The target is a DUF2508 domain-containing protein from Lactococcus: MSRQEENQKRREYSDRLRQHIASRLNLPECQELRLKIDCLCSRHYAPDSEEARQYIEKAKNYNVKRRLHFIRLYQKRYDELLYKGWEG

The starting binder is a nanobody, numbered sequentially along its chain: QVQLQESGGGLVQAGGSLRLSCAASGFTVSSSSHGWYRQAPGKEREFVAWIYTDGSTVYADSVKGRFTISRDNAKNTVYLQMNSLKPEDTAVYYCARNESDSFLFIDYWGQGTQVTVSS

Modelled complex:
């Protein structure tokens, strides 16, 4: 197998994986986790929605350690949901 | 300072086309990944399209074949070409950036531009 053929197969695999993930981003459970992550992340302003405002109020008393704990927990579950059904 | 500024929204008839622009300042668009999200009234903000640092693209199933994301590195701008527009495409469209090649943490959101598709 030539180097050019190997690079093309790698690109095709990556493109299929990216499309698989993109097809799952709008699933309701994925949207819920994304909202929670976005609300907890210090690099992101909260989305303008009632659901985000309710979650921000729920989480307002979290210290830094608790915020990081939940970000990592939700991020792991989010990744699992995005890759569900991926065959390679 | 990092900024994303959307433009190109407006009112358009069903079946029509519109091109959204997202002009970036304070960083080079080729150094990060970018995308578009949209939010209709009473609904969650949803994924539309993403362009990675290597130029590859992905789309939500609902827009695939009708919308095209692209970028112009010389103009430091990301575009969303929207063709064959439908009333269900009506939403506020947000430009988004992530420094990593990931959509897990959006680190900057634009202000949004309204797109209204009439029947």
């Amino acid at each position: 197998m030539s180097r050019q053929e190997e690079n093309q197969k790698r690109r095709e695999y990556s493109d299929r994986l990216r499309q698989h993930i993109a097809s799952r981003l709008n699933l309701p459970e994925c949207q819920e986790l994304r909202l929670k992550i976005d609300c907890l992340c210090s690099r992101h302003y909260a989305p303008d929605s009632e659901e985000a405002r309710q979650y921000i109020e729920k989480a307002k008393n979290y210290n830094v350690k608790r915020r990081l704990h939940f970000i990592r927990l939700y991020q792991k579950r989010y990744d699992e949901l995005l890759y569900k059904g991926w065959e390679g | 300072q990092v900024q994303l500024q959307e433009s190109g929204g407006g009112l358009v008839q069903a079946g029509g086309s519109l091109r959204l622009s997202c002009a970036a300042s304070g960083f080079t668009v080729s150094s990060s990944s970018h995308g578009w999200y949209r939010q209709a009234p009473g609904k969650e903000r949803e994924f539309v399209a993403w362009i990675y640092t290597d130029g590859s693209t992905v789309y939500a199933d609902s827009v695939k074949g009708r919308f095209t994301i692209s970028r112009d590195n010389a103009k430091n701008t990301v575009y969303l070409q929207m063709n064959s527009l439908k009333p269900e495409d009506t939403a506020v469209y947000y430009c988004a950036r992530n420094e990593s090649d990931s959509f897990l943490f959006i680190d900057y959101w634009g202000q949004g531009t309204q797109v209204t598709v009439s029947s």

The site spans target helices bearing Arg18 to Leu25, Arg34, and Gln75 to Tyr78, plus a loop around Arg43. The nanobody's CDR2 loop meets target Arg18, its framework Phe47 rests on target Ala22 and Leu25, and its CDR3 loop reaches across the helices to the target loop. All structures and outcomes here are computed, so experiments might show something different. Each variant is built from and compared with the parent sequence, the best design so far.

## Variant 1: Positions 59 and 103

The binder takes glutamate in place of Tyr59, which makes a backbone hydrogen bond with target Gln19, and tyrosine in place of Phe103, which contacts target Ile21, Leu25 and Arg34. The pair is predicted to impair binding severely. No reliable pose emerges, and neither replacement can be blamed alone.

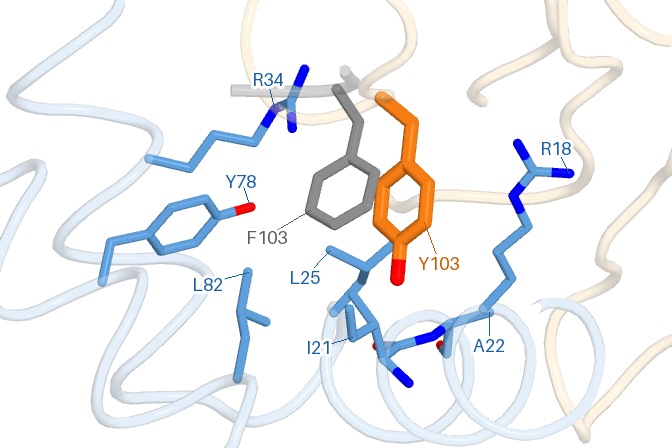
Tyrosine (orange) in place of Phe103 (gray), overlaid on the parent's pose near target Ile21, Leu25 and Arg34 (blue). Only one of the repeated predictions is pictured each time, with dashes for its possible hydrogen bonds; the description keeps to bonds found in a majority of the models.

## Variant 2: Positions 56 and 101

Alanine goes in place of Ser56, which hydrogen-bonds to target Arg18, and glycine in place of Asp101, a CDR3 residue without lasting target contacts. For predicted binding, this is highly beneficial, and both replacements enter the parent sequence.

Ala56 only grazes target Asp15 and Arg18, and Gly101 finds no partner. Elsewhere, binder Arg45 gains a salt bridge to target Asp48 and binder Tyr108 a hydrogen bond to target Arg43, while binder Tyr59 and Lys64 release target Gln19. The interface may settle differently, though either replacement could be responsible.

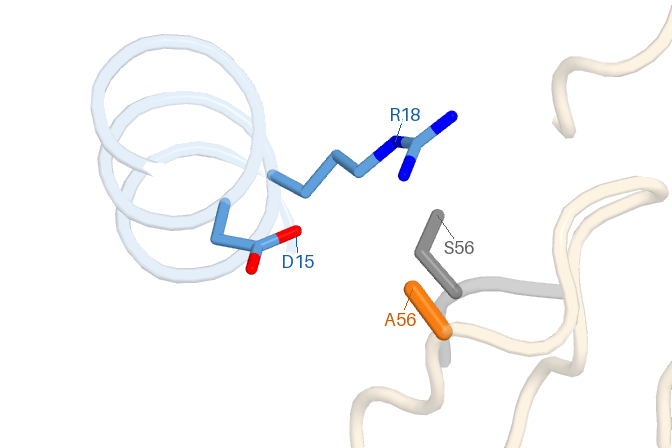
Alanine in place of Ser56, beside target Asp15 and Arg18.

## Variant 3: Positions 56 and 100

Glycines stand in place of Ala56, which brushes target Asp15 and Arg18, and Ser100, which has no regular partner. Against the parent sequence, the computed outcome is a wash. Gly56 still brushes Arg18 and Gly100 stays unengaged, suggesting that neither side chain contributes much.

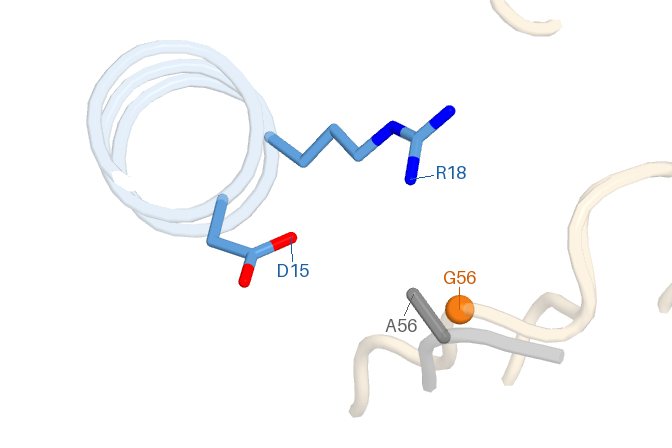
Glycine in place of Ala56, beside target Asp15 and Arg18.

## Variant 4: Positions 104 and 105

CDR3 receives asparagine in place of Leu104, which has a backbone hydrogen bond with target Arg34, and tyrosine in place of Phe105, which rests on target Cys41. Modelled binding deteriorates sharply, leaving no dependable pose. Added polarity may suit these hydrophobic positions poorly, but the two effects cannot be separated.

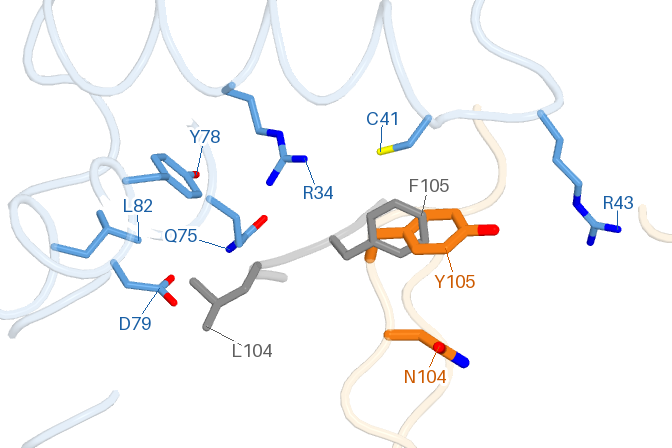
Asparagine and tyrosine in place of Leu104 and Phe105, overlaid on the parent's pose near target Arg34, Cys41 and Tyr78.

## Variant 5: Position 56

The binder is changed by tryptophan in place of Ala56, which lightly touches target Asp15 and Arg18. What follows is a large predicted impairment. The binder cannot be placed with confidence, and since alanine and glycine are both tolerated, the bulky indole probably lacks room.

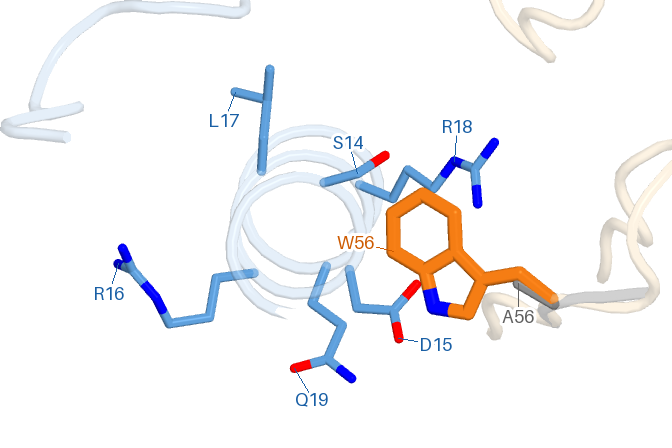
Tryptophan in place of Ala56, overlaid on the parent's pose near target Ser14 through Gln19.

## Variant 6: Position 52

Tryptophan goes in place of Tyr52, a CDR2 residue lying against target Arg18. The modelled complex suggests essentially unchanged binding, so tyrosine stays. Trp52 keeps that contact amid small adjustments in CDR3, presumably because either aromatic ring can pair with arginine's flat, positive guanidinium group.

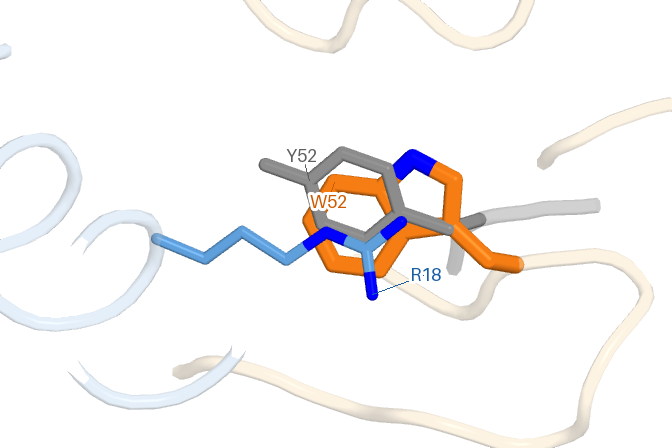
Tryptophan in place of Tyr52, beside target Arg18.

## Variant 7: Position 102

Threonine in place of Ser102, a CDR3 residue with no persistent target contact, is predicted to make no real difference, and serine is kept. Thr102 is equally unengaged, which may explain the tolerance, although binder Arg45 loses its salt bridge to target Asp48.

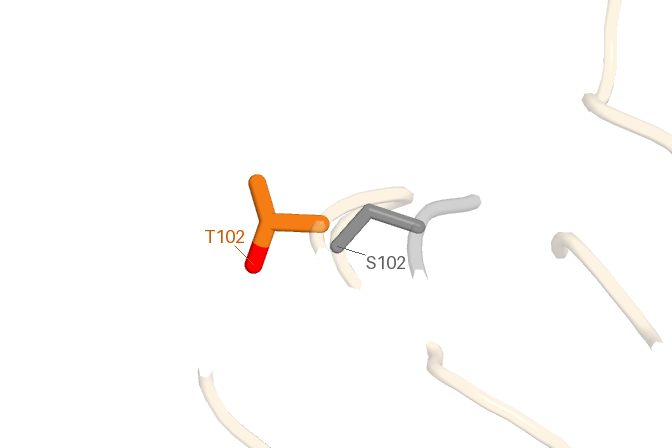
Threonine in place of Ser102, with no target residue close enough to draw.

## Variant 8: Position 103

CDR3 takes isoleucine in place of Phe103, whose ring lies against target Ile21 and Leu25. For computed binding, this is beneficial, and Ile103 joins the parent sequence.

Ile103 keeps the Leu25 contact, and its neighbour Leu104 gains a backbone hydrogen bond with target Gln75. The smaller, branched side chain may preserve hydrophobic packing while letting the loop sit more favorably.

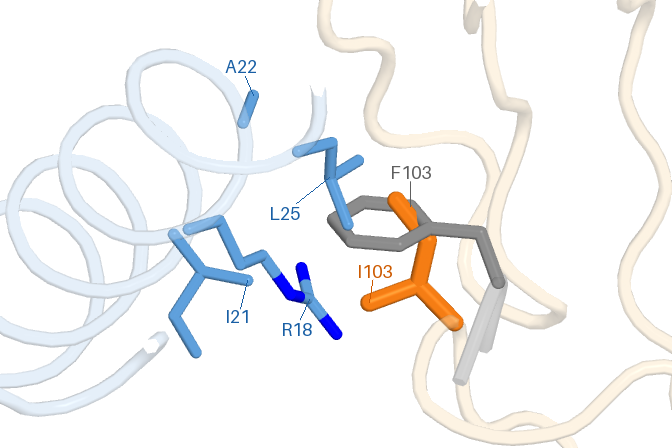
Isoleucine in place of Phe103, near target Ile21, Ala22 and Leu25.

## Variant 9: Position 104

Aspartate stands in place of Leu104, which now touches target Ile21 and makes backbone hydrogen bonds with target Arg34 and Gln75. Relative to the parent sequence, the predicted outcome is a heavy loss. The binder adopts another pose, with Asp104 among target Tyr55, Tyr62, Phe70 and Tyr74. Burying a charge in leucine's original surroundings is probably too costly.

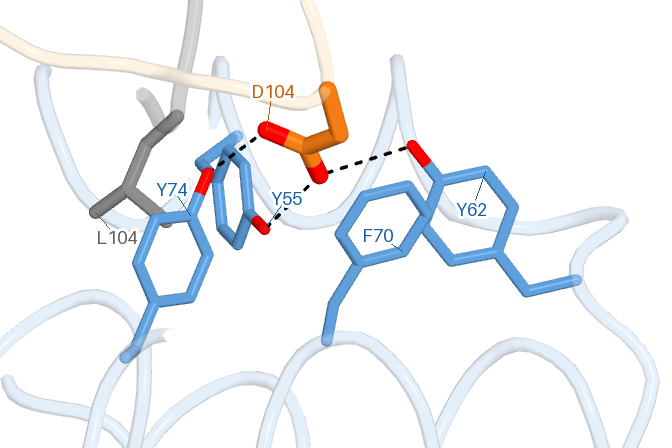
Aspartate in place of Leu104, near target Tyr55, Tyr62, Phe70 and Tyr74, with the parent overlaid on the variant's pose.

## Variant 10: Positions 54 and 104

Glycine goes in place of Asp54, the salt-bridge partner of target Arg18, and tryptophan in place of Leu104, beside target Ile21. Expected binding falls far below that of the parent sequence, and no trustworthy pose remains. Lost charge pairing, crowding at position 104, or both could be the cause.

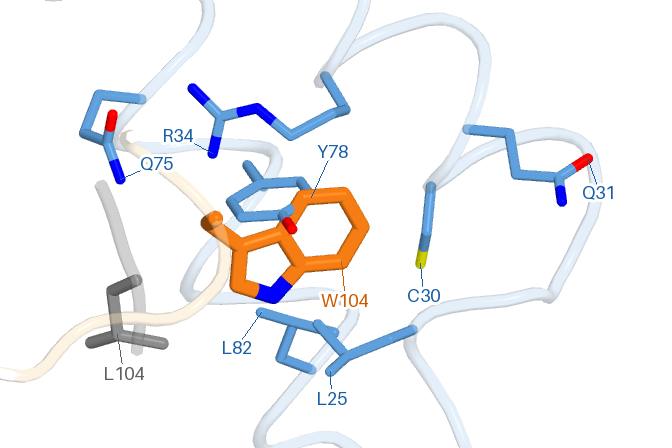
Tryptophan in place of Leu104, overlaid on the parent's pose near target Leu25, Arg34 and Tyr78.

## Variant 11: Position 104

The binder carries tyrosine in place of Leu104, which contacts target Ile21, Arg34 and Gln75. Severe impairment follows in the prediction, with the pose left uncertain. Taken with the aspartate result, this suggests that the space between the helices suits both leucine's size and its nonpolar character.

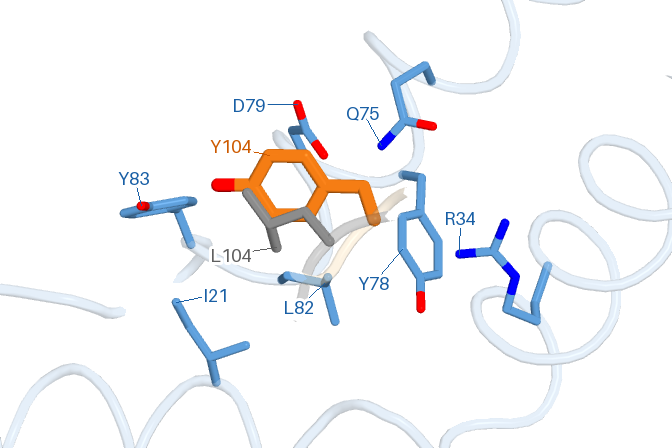
Tyrosine in place of Leu104, overlaid on the parent's pose near target Ile21, Arg34, Gln75 and Tyr78.

## Variant 12: Position 52

CDR2 receives arginine in place of Tyr52, whose ring meets target Arg18. The modelled complex suggests much looser binding. Arg52 lies close to that target arginine, the pose shifts, and binder Asp54 loses its salt bridge. Repulsion between the positive charges likely outweighs the new framework contacts that form.

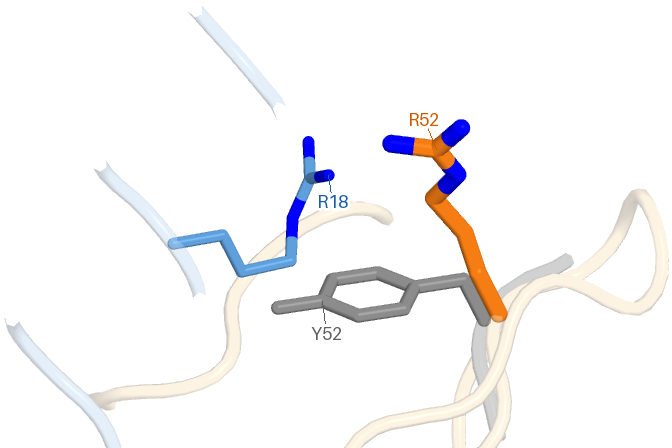
Arginine in place of Tyr52, beside target Arg18, with the parent overlaid on the variant's pose.

## Variant 13: Positions 99 and 103

Arginine goes in place of Glu99, now without a stable partner, and leucine in place of Ile103, which touches target Leu25. Together they are predicted to impair binding. Arg99 stays unengaged, while Leu103 keeps Leu25 and adds a backbone hydrogen bond with target Arg34. However, binder Leu104 loses its bond with target Gln75 and binder Tyr108 leaves target Arg43, so CDR3 may be seated less well.

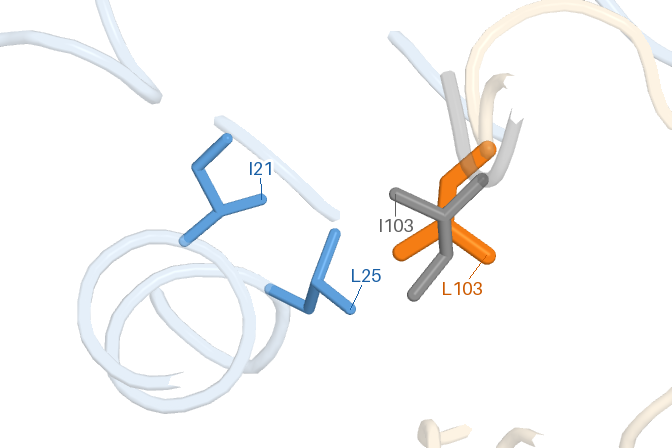
Leucine in place of Ile103, near target Ile21 and Leu25.

## Variant 14: Positions 106 and 107

Leucine stands in place of Ile106, which contacts target Arg34 and Ser42, and threonine in place of Asp107, which pairs backbone to backbone with target Arg43. For modelled binding, this is harmful. Leu106 merely skims target Arg34 and Asp38, and Thr107 skims Ser42. Both positions lose their backbone hydrogen bonds, probably weakening the hold on the target loop.

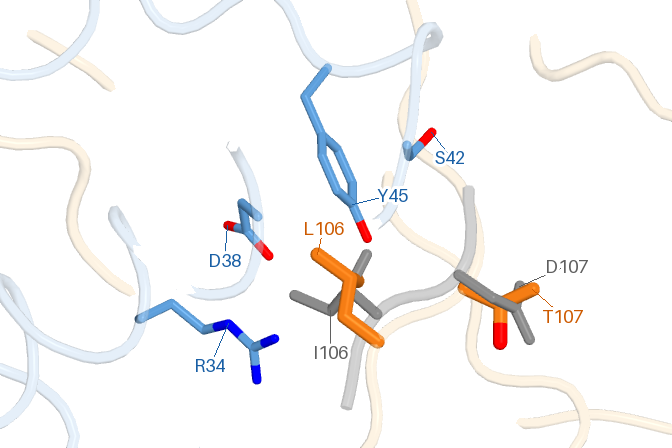
Leucine and threonine in place of Ile106 and Asp107, near target Arg34, Asp38, Ser42 and Tyr45.

## Variant 15: Position 54

The binder takes tryptophan in place of Asp54, which pairs with target Arg18. Compared with the parent sequence, the computed outcome is a large loss. No convincing pose is found. The indole cannot form the salt bridge, and its bulk may add to the cost.

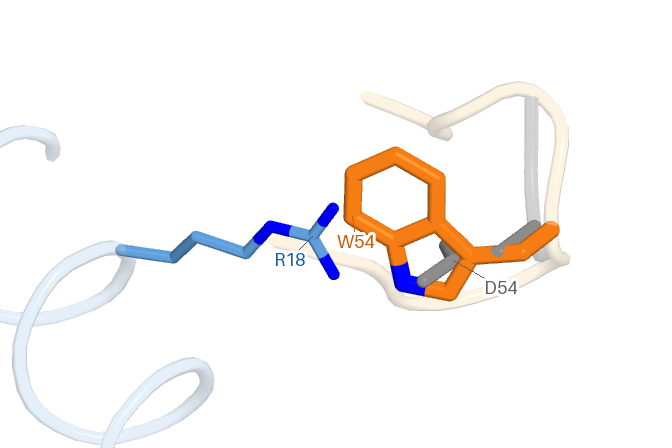
Tryptophan in place of Asp54, overlaid on the parent's pose beside target Arg18.

## Variant 16: Position 54

Tyrosine goes in place of Asp54, again opposite target Arg18. Predicted binding deteriorates greatly, and the pose is unresolved. Glycine, tryptophan and tyrosine differ widely in size but all lack a negative charge, which points to the salt bridge as the common factor.

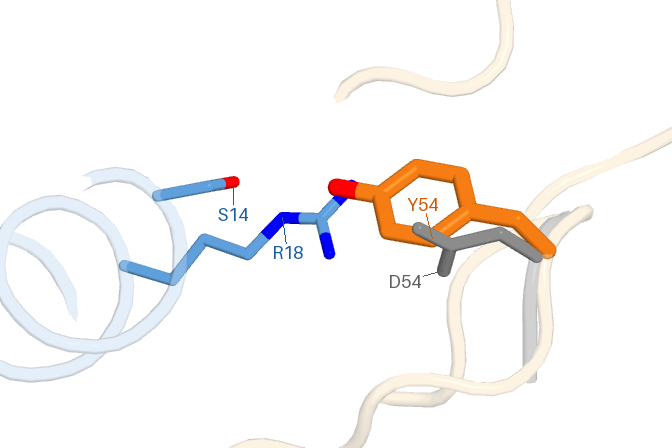
Tyrosine in place of Asp54, overlaid on the parent's pose near target Ser14 and Arg18.

## Variant 17: Position 58

CDR2 is changed by aspartate in place of Val58, which nestles against target Arg18, Gln19 and Ala22. The expected consequence is strong impairment. There is no reliable pose to inspect, but stripping water from a carboxylate here plausibly costs more than the nearby arginine can repay.

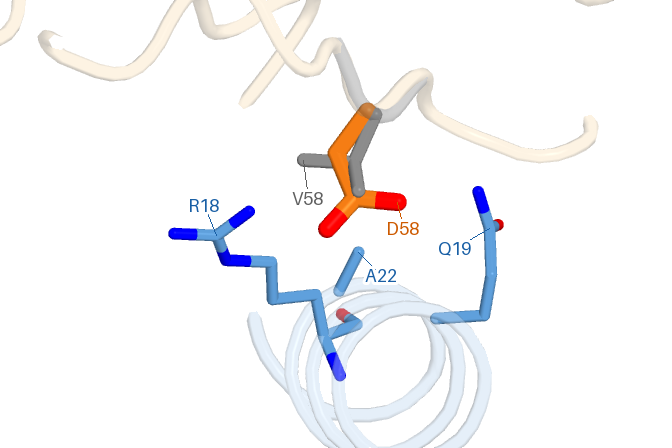
Aspartate in place of Val58, overlaid on the parent's pose near target Arg18, Gln19 and Ala22.

## Variant 18: Positions 98 and 103

Serine goes in place of Asn98, which has no consistent target contact, and leucine in place of Ile103, against target Leu25. The model suggests that the pair loosens binding. Ser98 stays unengaged and Leu103 retains Leu25, but binder Leu104 loses its bond with target Gln75 and binder Phe105 leaves target Cys41. Both Leu103 variants lose that Gln75 bond, implicating leucine, though neither tests it alone.

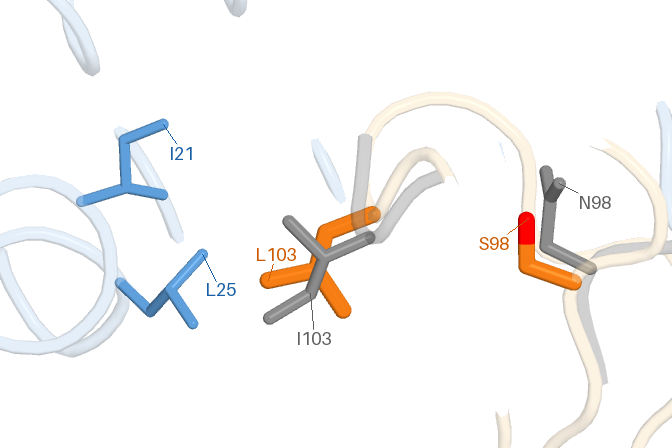
Leucine in place of Ile103 and serine in place of Asn98, with target Ile21 and Leu25.

## The resulting design

Variant 8 is the best overall, with predicted binding far better than the start. It carries alanine in place of Ser56, glycine in place of Asp101 and isoleucine in place of Phe103.

Its sequence is: QVQLQESGGGLVQAGGSLRLSCAASGFTVSSSSHGWYRQAPGKEREFVAWIYTDGATVYADSVKGRFTISRDNAKNTVYLQMNSLKPEDTAVYYCARNESGSILFIDYWGQGTQVTVSS

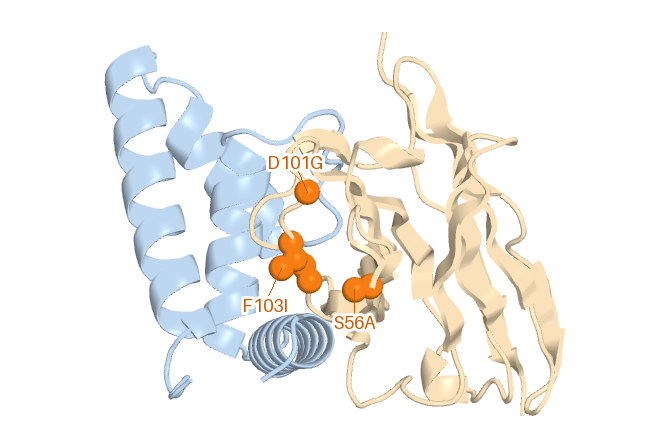
The whole complex, with the target pale blue, the binder pale orange and the side chains that differ from the start as orange spheres.

Around target Arg18, the predictions favor a binder with aspartate at 54, an aromatic ring at 52, a small residue at 56 and nonpolar valine at 58. Near target Ile21 and Leu25, they favor aliphatic Ile103 and Leu104 in CDR3. They also favor keeping binder Phe105, Ile106 and Asp107 along the target loop, and glycine at 101, although these are tested only in paired replacements. Framework Arg45, Phe47 and Trp109 contribute contacts but are never varied.

Binder positions 100 and 102 appear to tolerate modest changes. The predictions disfavor a positive charge at 52, losing the negative charge at 54, bulk at 56, aspartate at 58, and polar or large aromatic side chains at 104.